# Shaping a minibinder against a YjbQ family protein

The binder covers an exposed strand edge on a YjbQ family protein from Chloroflexota, along with nearby loops and part of a helix. This surface mixes methionine and leucines with arginines and acidic residues.

Target sequence: MQISSAPAVAVQLRRLMLETREPIQFLDITDEVLDLVRDVGLRQGVVTIFSRHTTAAVCIQEDEPLLLEDLREFLQRSAPAHAHYRHNDFRVRTVHMHDDESPNGHAHCLQLMLGTSENVPVEHGELLLGTWQRIFVVELDGPRPAREVIIQAVGSAD

The 65-residue minibinder meets it mainly with two strands and a helix.

Starting sequence: PPDEYDEVVLIYNDDDDDGDDSDDDGSRRRRRLRFPADFDEDDDSDDSDDYRLLRRFLRRLRRYR

Backbone model:
């Protein structure tokens, strides 16, 4: 019996570096994840999508323009940017202070609610997204000149 | 090994803004780069548009750690 010389587990990582232009912005990265699955030849496994920022999130939602406006307004109501946050009290806060930090307590709260990462299974070489599911990076403290999001495929490949 | 590369996709807006942002979401650009894992972001001897853009992103990410 000849066992394939391919590794039992294939691992491939890509860094997505995104410019954002709006205070809250949904950036559809589904095609980048699909490209990773195709390029690896991944047949069975998972892709992890991971934000490296505490003020940018990852979620899976429908890419319908009116819904995205509803979601933006919902996020703004849930943690308004102009509300009081202790994290923004720069006279009191001493931990992790930066000279150029803007008030972003709202974005941290929203990121906690939305989450840092998603995992999408792969079967028969396909992401198991439902018909209406798209993968979004969600900017919560924009505009930002650069955001880093990791996508990583792990599993068996051709 | 020569096949050790960092794989990066840069996703950014076209700076030629004409003020119409309604249906022109296709103005967002994607550049897929592979570069040696020992890429020196401070070495600008290669000034190709791709590497210049990558250095811009890397410096901005470091600034906002």
């Amino acid at each position: 019996m000849q066992i394939s010389s391919a590794p039992a587990v294939a691992v491939q990582l890509r860094r997505l570096m995104l410019e954002t232009r709006e205070p809250i912005q949904f950036l559809d990265i589904t095609d980048e994840v699909l490209d990773l699955v195709r390029d690896v030849g991944l047949r069975q496994g998972v892709v992890t999508i991971f934000s490296r920022h505490t003020t940018a999130a990852v979620c899976i939602q429908e890419d319908e323009p009116l819904l995205l406006e509803d979601l933006r307004e919902f996020l703004q109501r849930s943690a308004p940017a102009h509300a009081h946050y202790r994290h923004n009290d720069f006279r009191v806060r001493t931990v992790h202070m930066h000279d150029d930090e803007s008030p972003n307590g709202h974005a941290h709260c929203l990121q906690l609610m939305l989450g840092t990462s998603e995992n999408v299974p792969v079967e028969h070489g396909e992401l198991l997204l439902g018909t209406w599911q798209r993968i979004f990076v969600v900017e919560l403290d924009g505009p930002r000149p650069a955001r880093e999001v990791i996508i990583q495929a792990v599993g068996s490949a051709d | 090994p020569p096949d050790e590369y960092d794989e990066v996709v840069l996703i950014y807006n076209d700076d030629d803004d004409d003020g119409d942002d309604s249906d022109d979401d296709g103005s967002r650009r994607r550049r897929r780069l592979r570069f040696p894992a020992d890429f020196d972001e401070d070495d600008d001897s290669d000034d190709s548009d791709d590497y210049r853009l990558l250095r811009r992103f890397l410096r901005r990410l470091r600034r906002y750690r």

All structures and outcomes here are computed rather than measured, so each verdict on binding is a prediction from a modeled interface. Target residues are always marked as such; all others belong to the binder. Each design is made from and compared with the current lead, initially the starting sequence.

## F to T at position 57, L to E at position 61

On the binder's helix, F57 and L61 both rest against target M17 and A146. Can polar side chains take their places?

Result: Computed binding goes down, and no reliable bound arrangement emerges. The pair probably strips hydrophobic cover from target M17.

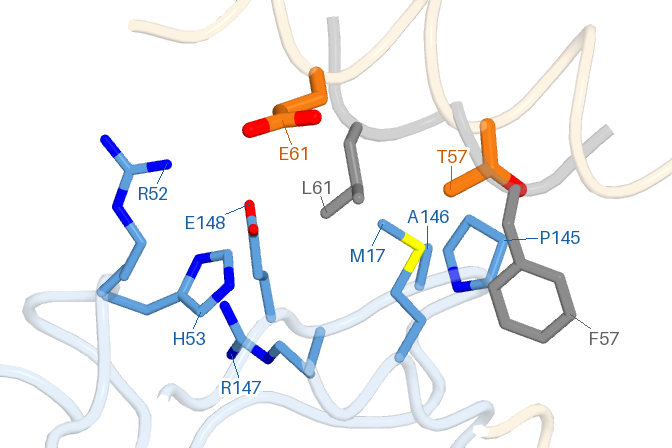
Positions 57 (F to T) and 61 (L to E), overlaid on the earlier pose near target M17 and A146, with old side chains gray, new ones orange and target residues blue. Here and below, any dashes link polar atoms that lie close in one sampled model; the discussion ignores those that don't recur across predictions.

## V to A at position 8, L to Q at 54, F to M at 57, L to V at 61

All four original residues touch target M17, L54 only lightly. What happens with a smaller, still mostly nonpolar set?

Result: The design is inferior by the score and cannot be placed with confidence. Side-chain volume may matter here alongside hydrophobicity.

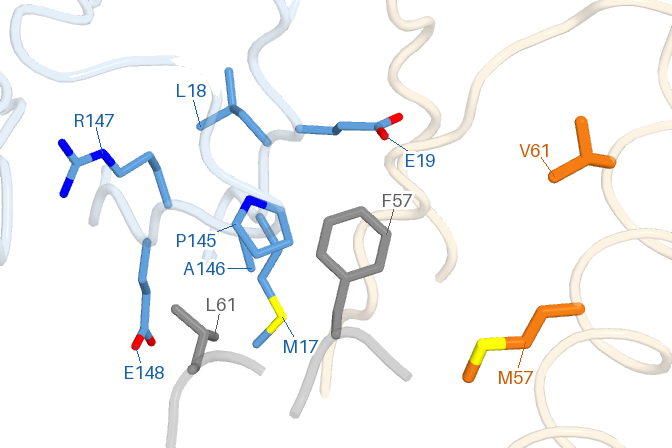
Positions 57 (F to M) and 61 (L to V), overlaid on the earlier pose near target M17 and A146.

## E to W at position 7, N to K at 13, R to F at 28, L to W at 54

E7 forms a salt bridge with target R14, N13 and R28 hydrogen-bond to target E19, and L54 grazes target M17. How do three aromatics and a lysine compare?

Result: They are predicted to be damaging, and the binder's placement is uncertain. Losing the acid at position 7 is one possible cause.

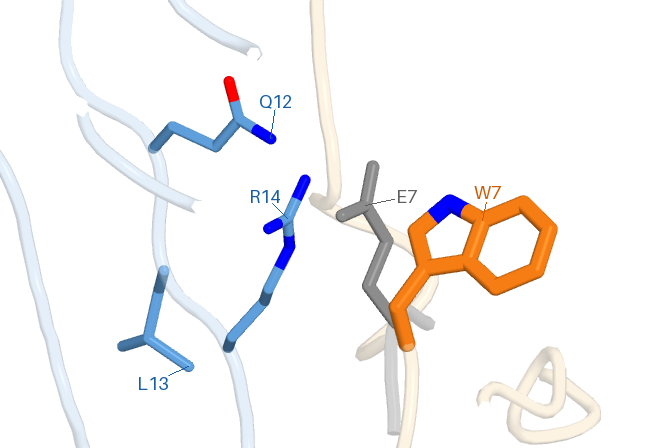
E to W at position 7, beside target Q12 and R14.

## N to P at position 13, R to Y at position 28

N13, on the first strand, contacts target E19 and R21. R28, on the second, meets target L27 and the backbone of target E19. What do two rings do here?

Result: Computed binding goes up sharply, making this the current lead. P13 nestles against target E19 and R21, while Y28 keeps arginine's contacts and adds a hydrogen bond to target Q25. R60 also gains a salt bridge to target E19. Proline may steady the strand's end while tyrosine combines packing with polar bonding, but their contributions cannot be separated.

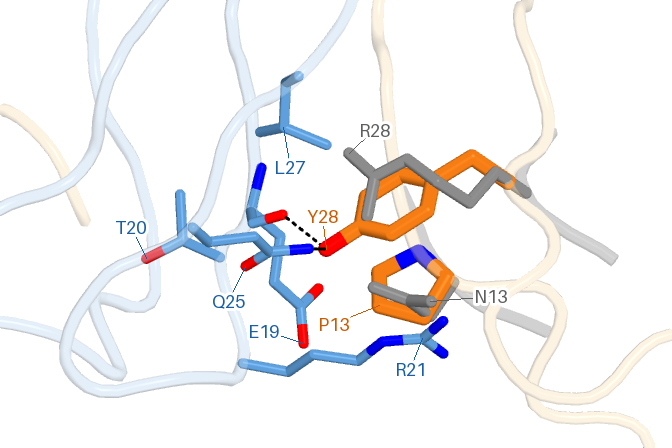
Positions 13 (N to P) and 28 (R to Y), with target E19, R21, Q25 and L27.

## Y to R at position 12, L to G at position 61

Y12 only brushes target E19, whereas L61 lies against target M17, A146, R147 and E148. What comes of adding a charge while removing a side chain?

Result: The design is predicted to bind more weakly. R12 pairs with target E19, but R60 loses that same partner, and G61 makes little contact. An exchanged salt bridge apparently cannot repay the lost packing.

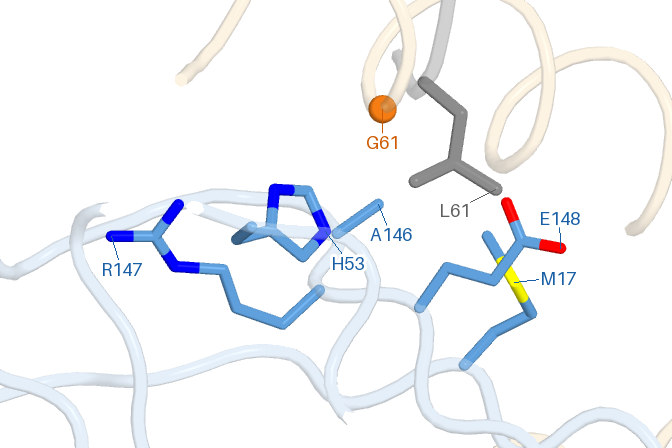
L to G at position 61, near target M17, A146 and E148.

## Y to F at position 28, F to N at 57, L to F at 61, R to L at 65

Y28 hydrogen-bonds to target E19 and Q25, F57 and L61 cover target M17, and R65 skims target H98. Can the aromatics be rearranged?

Result: Computed binding falls steeply, with no dependable model of the complex. Removing tyrosine's hydroxyl and making position 57 polar are both plausible causes.

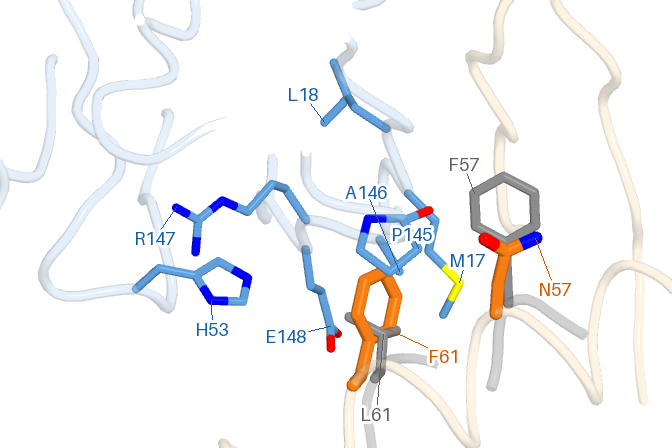
Positions 57 (F to N) and 61 (L to F), near target M17 and A146.

## E to G at position 7, I to T at position 11

Both residues pair with the target strand through their backbones. E7 also engages target Q12 and R14, and I11 leans on target L18 and E32. How much do their side chains matter?

Result: The design is far inferior by the score, and its pose is unresolved. Glycine may loosen the strand as it removes the charge, while threonine offers less nonpolar surface.

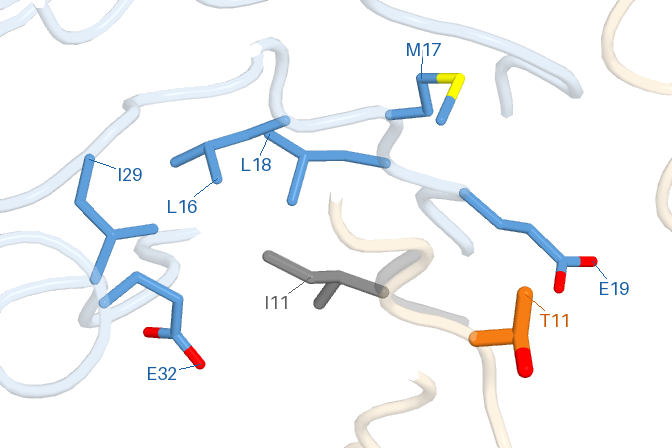
I to T at position 11, near target L18 and E32.

## L to Y at position 61, R to K at position 63

L61 sits against target M17 and E148, among others, while R63 just reaches target D100. Does a larger side chain with a hydroxyl suit position 61?

Result: Computed binding goes down. Y61 hydrogen-bonds to target E148 and K63 has no lasting contact, while L58 leaves target M17 and R60 leaves target A146. The ring may nudge the helix out of place.

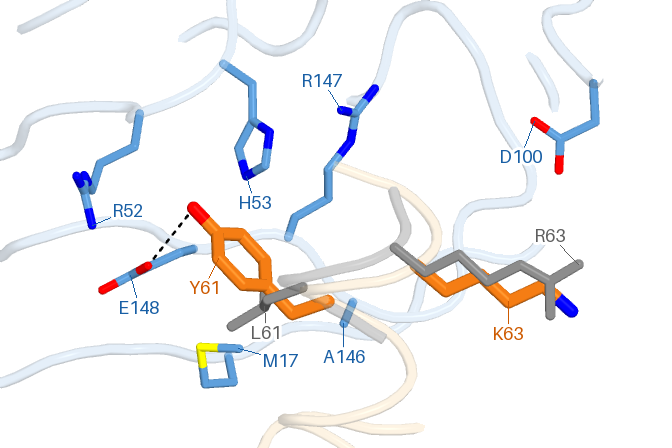
Positions 61 (L to Y) and 63 (R to K), with target M17, D100 and E148.

## R to A at position 30, Y to F at position 64

R30, on the second strand, forms a salt bridge with target E32 and bonds to the backbone of target D28. Y64 touches target P145. Are their polar groups dispensable?

Result: The substitutions are predicted to be damaging. F64 keeps its packing and adds a backbone hydrogen bond to target R144, but A30 scarcely reaches target E32. The missing arginine seems the likelier cause.

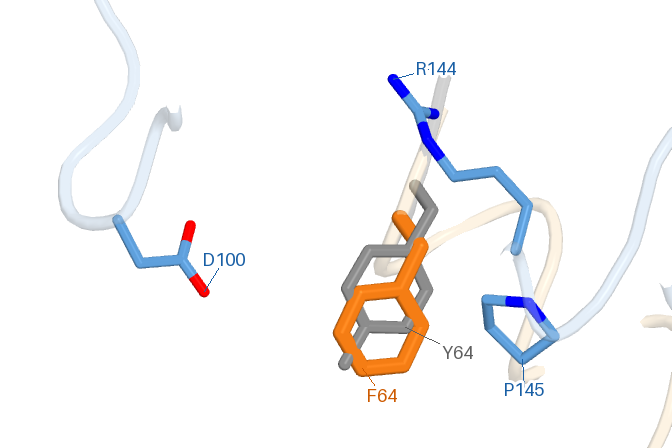
Y to F at position 64, beside target R144 and P145.

## E to G at position 7, P to I at 13, R to Y at 30, Y to N at 64

E7 and R30 pair with target R14 and E32 respectively; P13 touches target R21, and Y64 target P145. What follows from changing all four?

Result: Much weaker binding is predicted, without a trustworthy pose. Removing two charge pairs at once could account for it.

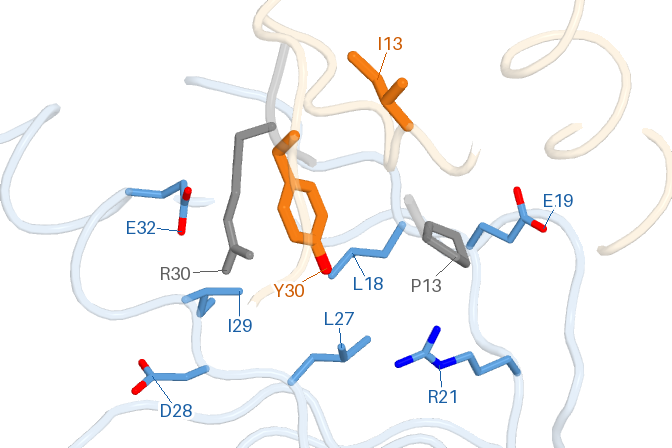
Positions 13 (P to I) and 30 (R to Y), overlaid on the earlier pose near target R21 and E32.

## E to D at position 7, R to A at position 60

E7 engages target Q12 and R14, while R60 reaches from the helix to target E19, P145 and A146. What does shortening both do?

Result: This design is superior by the score and becomes the current lead. D7 keeps glutamate's contacts, A60 still touches target P145, and R56 takes over the salt bridge to target E19. V9 and R32 now lie against target R14. The long arginine appears replaceable, though neither substitution can be credited alone.

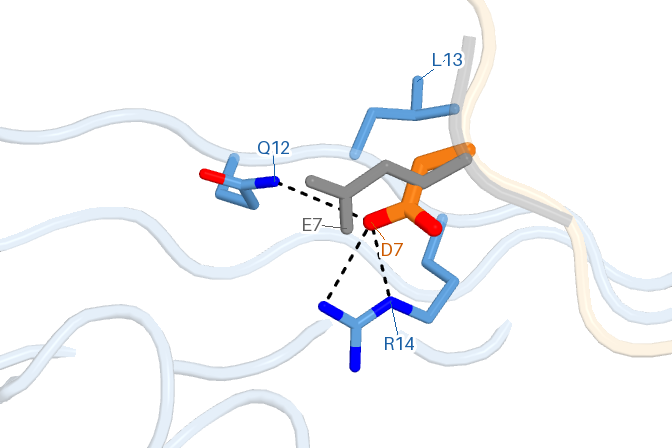
E to D at position 7, beside target Q12 and R14.

## Y to Q at position 12, D to A at 14, D to G at 16, E to P at 41

Y12 grazes target E19, and the three loop acids have no stable target partner. Do these positions influence the interface?

Result: The substitutions are predicted to be tolerated, with about the same score, and are not carried forward. Q12 still only grazes target E19 and the others stay clear, which probably explains the tie.

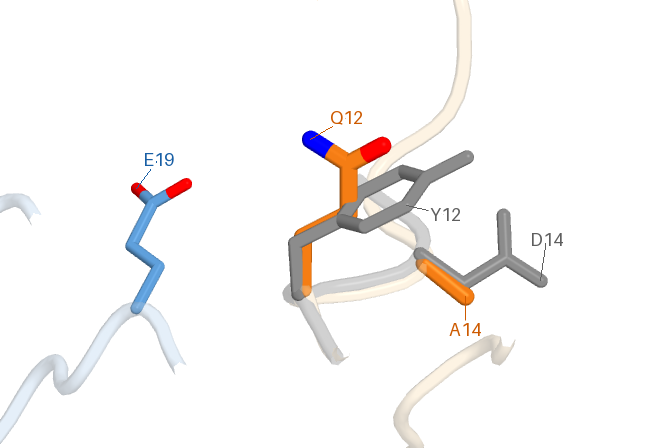
Positions 12 (Y to Q) and 14 (D to A), with target E19.

## D to S at position 7, P to D at position 13

D7 contacts target Q12 and R14; P13 rests on target E19 and R21. Can the acid move to the strand's other end?

Result: Computed binding goes down. D13 gains a salt bridge to target R21, but D15 loses its own, and S7 retains only backbone pairing. The new acid seemingly displaces a neighbor while position 7 gives up useful contacts.

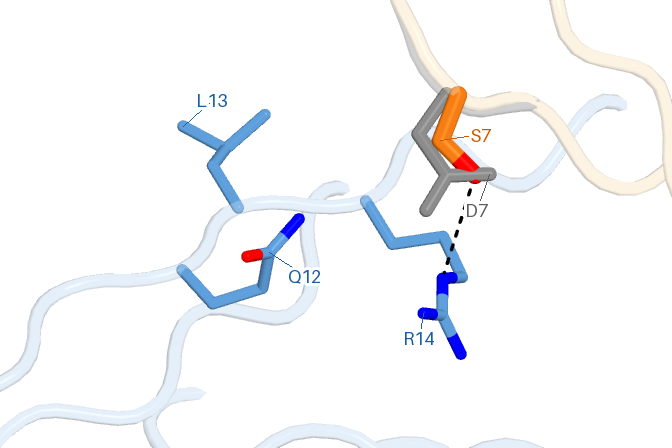
D to S at position 7, beside target Q12 and R14.

## D to W at position 7, L to M at 10, R to A at 30, L to W at 58

D7 and R30 pair with target R14 and E32, and both leucines touch target M17. Can added bulk stand in for charge?

Result: The set is predicted to be severely damaging. M10 keeps its contact, but W7 and A30 hardly meet the old partners and W58 has no steady one. Lost salt bridges and disturbed helix packing probably combine.

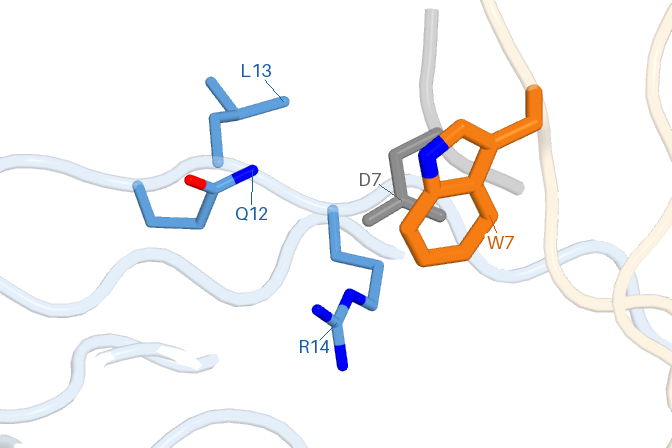
D to W at position 7, beside target Q12 and R14.

## I to T at position 11, P to D at 13, S to D at 27, Y to R at 28

I11 touches target L18, P13 target R21, and Y28 target Q25 and L27; S27 has no regular partner. How does a more polar set fare?

Result: Computed binding drops a long way, leaving the pose in doubt. Reduced nonpolar packing is a reasonable explanation, though no single substitution is isolated.

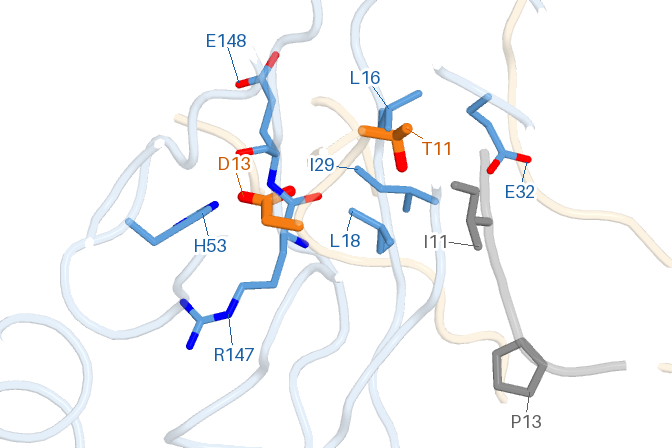
Positions 11 (I to T) and 13 (P to D), overlaid on the earlier pose with target L16, L18 and E32.

## D to Y at position 7, R to L at position 30

These residues supply the salt bridges to target R14 and E32. What if only they change, both to uncharged side chains?

Result: The design is predicted to bind far more weakly and finds no convincing placement. This is the most direct suggestion that the two charged sites, taken together, help hold the strands in position.

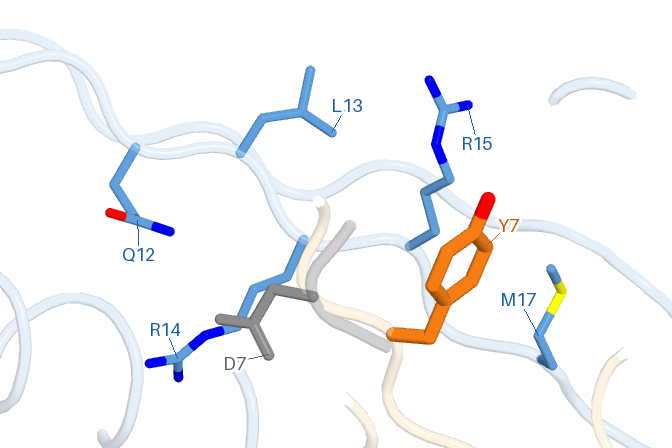
D to Y at position 7, near target Q12, R14 and R15.

## D to V at position 6, D to A at 14, S to A at 22, D to E at 44

D6, on the first strand, lightly touches target R15; the others lie in loops without steady target contact. What do these peripheral substitutions bring?

Result: They are predicted to be advantageous, and this becomes the current lead. V6 settles against target R15, and D16 gains a salt bridge to target R21, although it also nears the acidic target E19. Valine favors strands and may suit arginine's nonpolar stem, but the loop changes could contribute too.

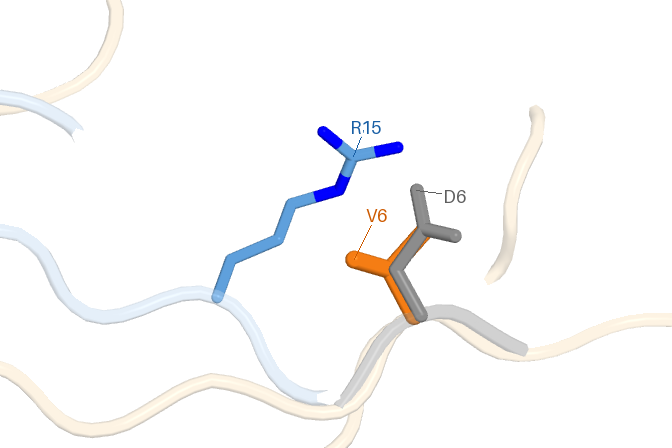
D to V at position 6, beside target R15.

## D to E at position 7, D to A at 20, D to P at 47, R to Q at 65

D7 engages target Q12 and R14, while the three loop residues make no persistent target contact. Does the acid's length matter?

Result: Computed binding is essentially unchanged, and the current lead stays. E7 preserves the hydrogen bonds and salt bridge, with less packing around target R14. Charge seems more important here than length.

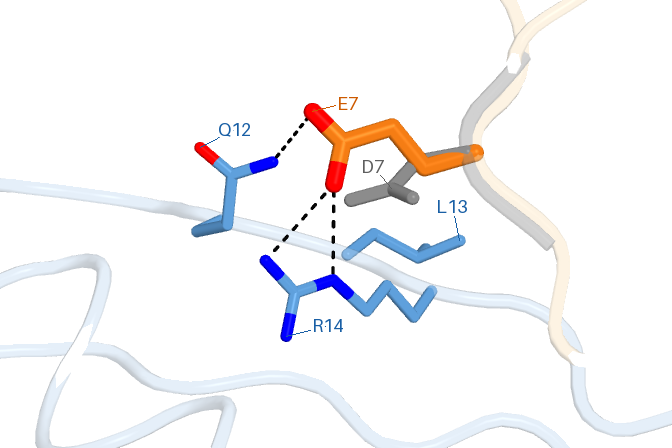
D to E at position 7, beside target Q12 and R14.

## The overall design and the target's preferences

The best design carries D to V at position 6, E to D at 7, N to P at 13, D to A at 14, S to A at 22, R to Y at 28, D to E at 44 and R to A at 60. It is predicted to bind far more tightly than the start, with a confidently modeled interface.

Final sequence: PPDEYVDVVLIYPADDDDGDDADDDGSYRRRRLRFPADFDEDDESDDSDDYRLLRRFLRALRRYR

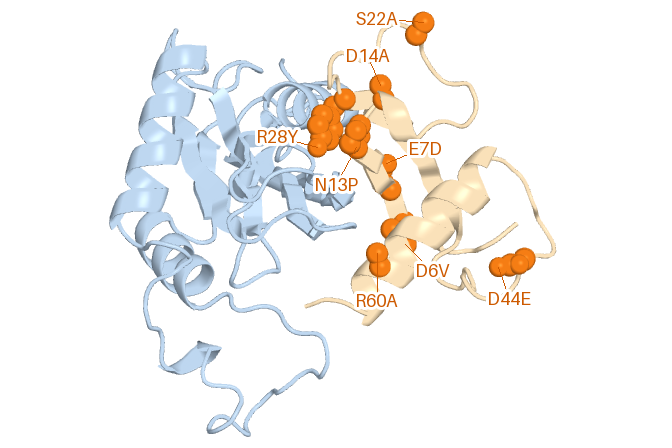
The final complex, with the target pale blue, the binder pale orange and side chains that differ from the start as orange spheres.

The predictions favor a binder strand whose positions 7, 9 and 11 pair with the backbone of target R15, M17 and E19. They favor an acid at 7 for target R14, isoleucine at 11 for target L18, and arginine at 30 for target E32. Proline at 13 with tyrosine at 28 gives the largest computed gain, and valine at 6 belongs to another favorable set.

Around target M17, the predictions favor a fitted hydrophobic cluster of V8, L10, F57, L58 and L61, while position 60 can be small and several noncontacting loop positions accept change. Because substitutions come in groups, each preference remains an inference. The changes to avoid, by these predictions, are neutralizing positions 7 and 30, making 11 or 57 polar, shrinking or enlarging L61, and adding a salt bridge that merely takes a neighbor's partner.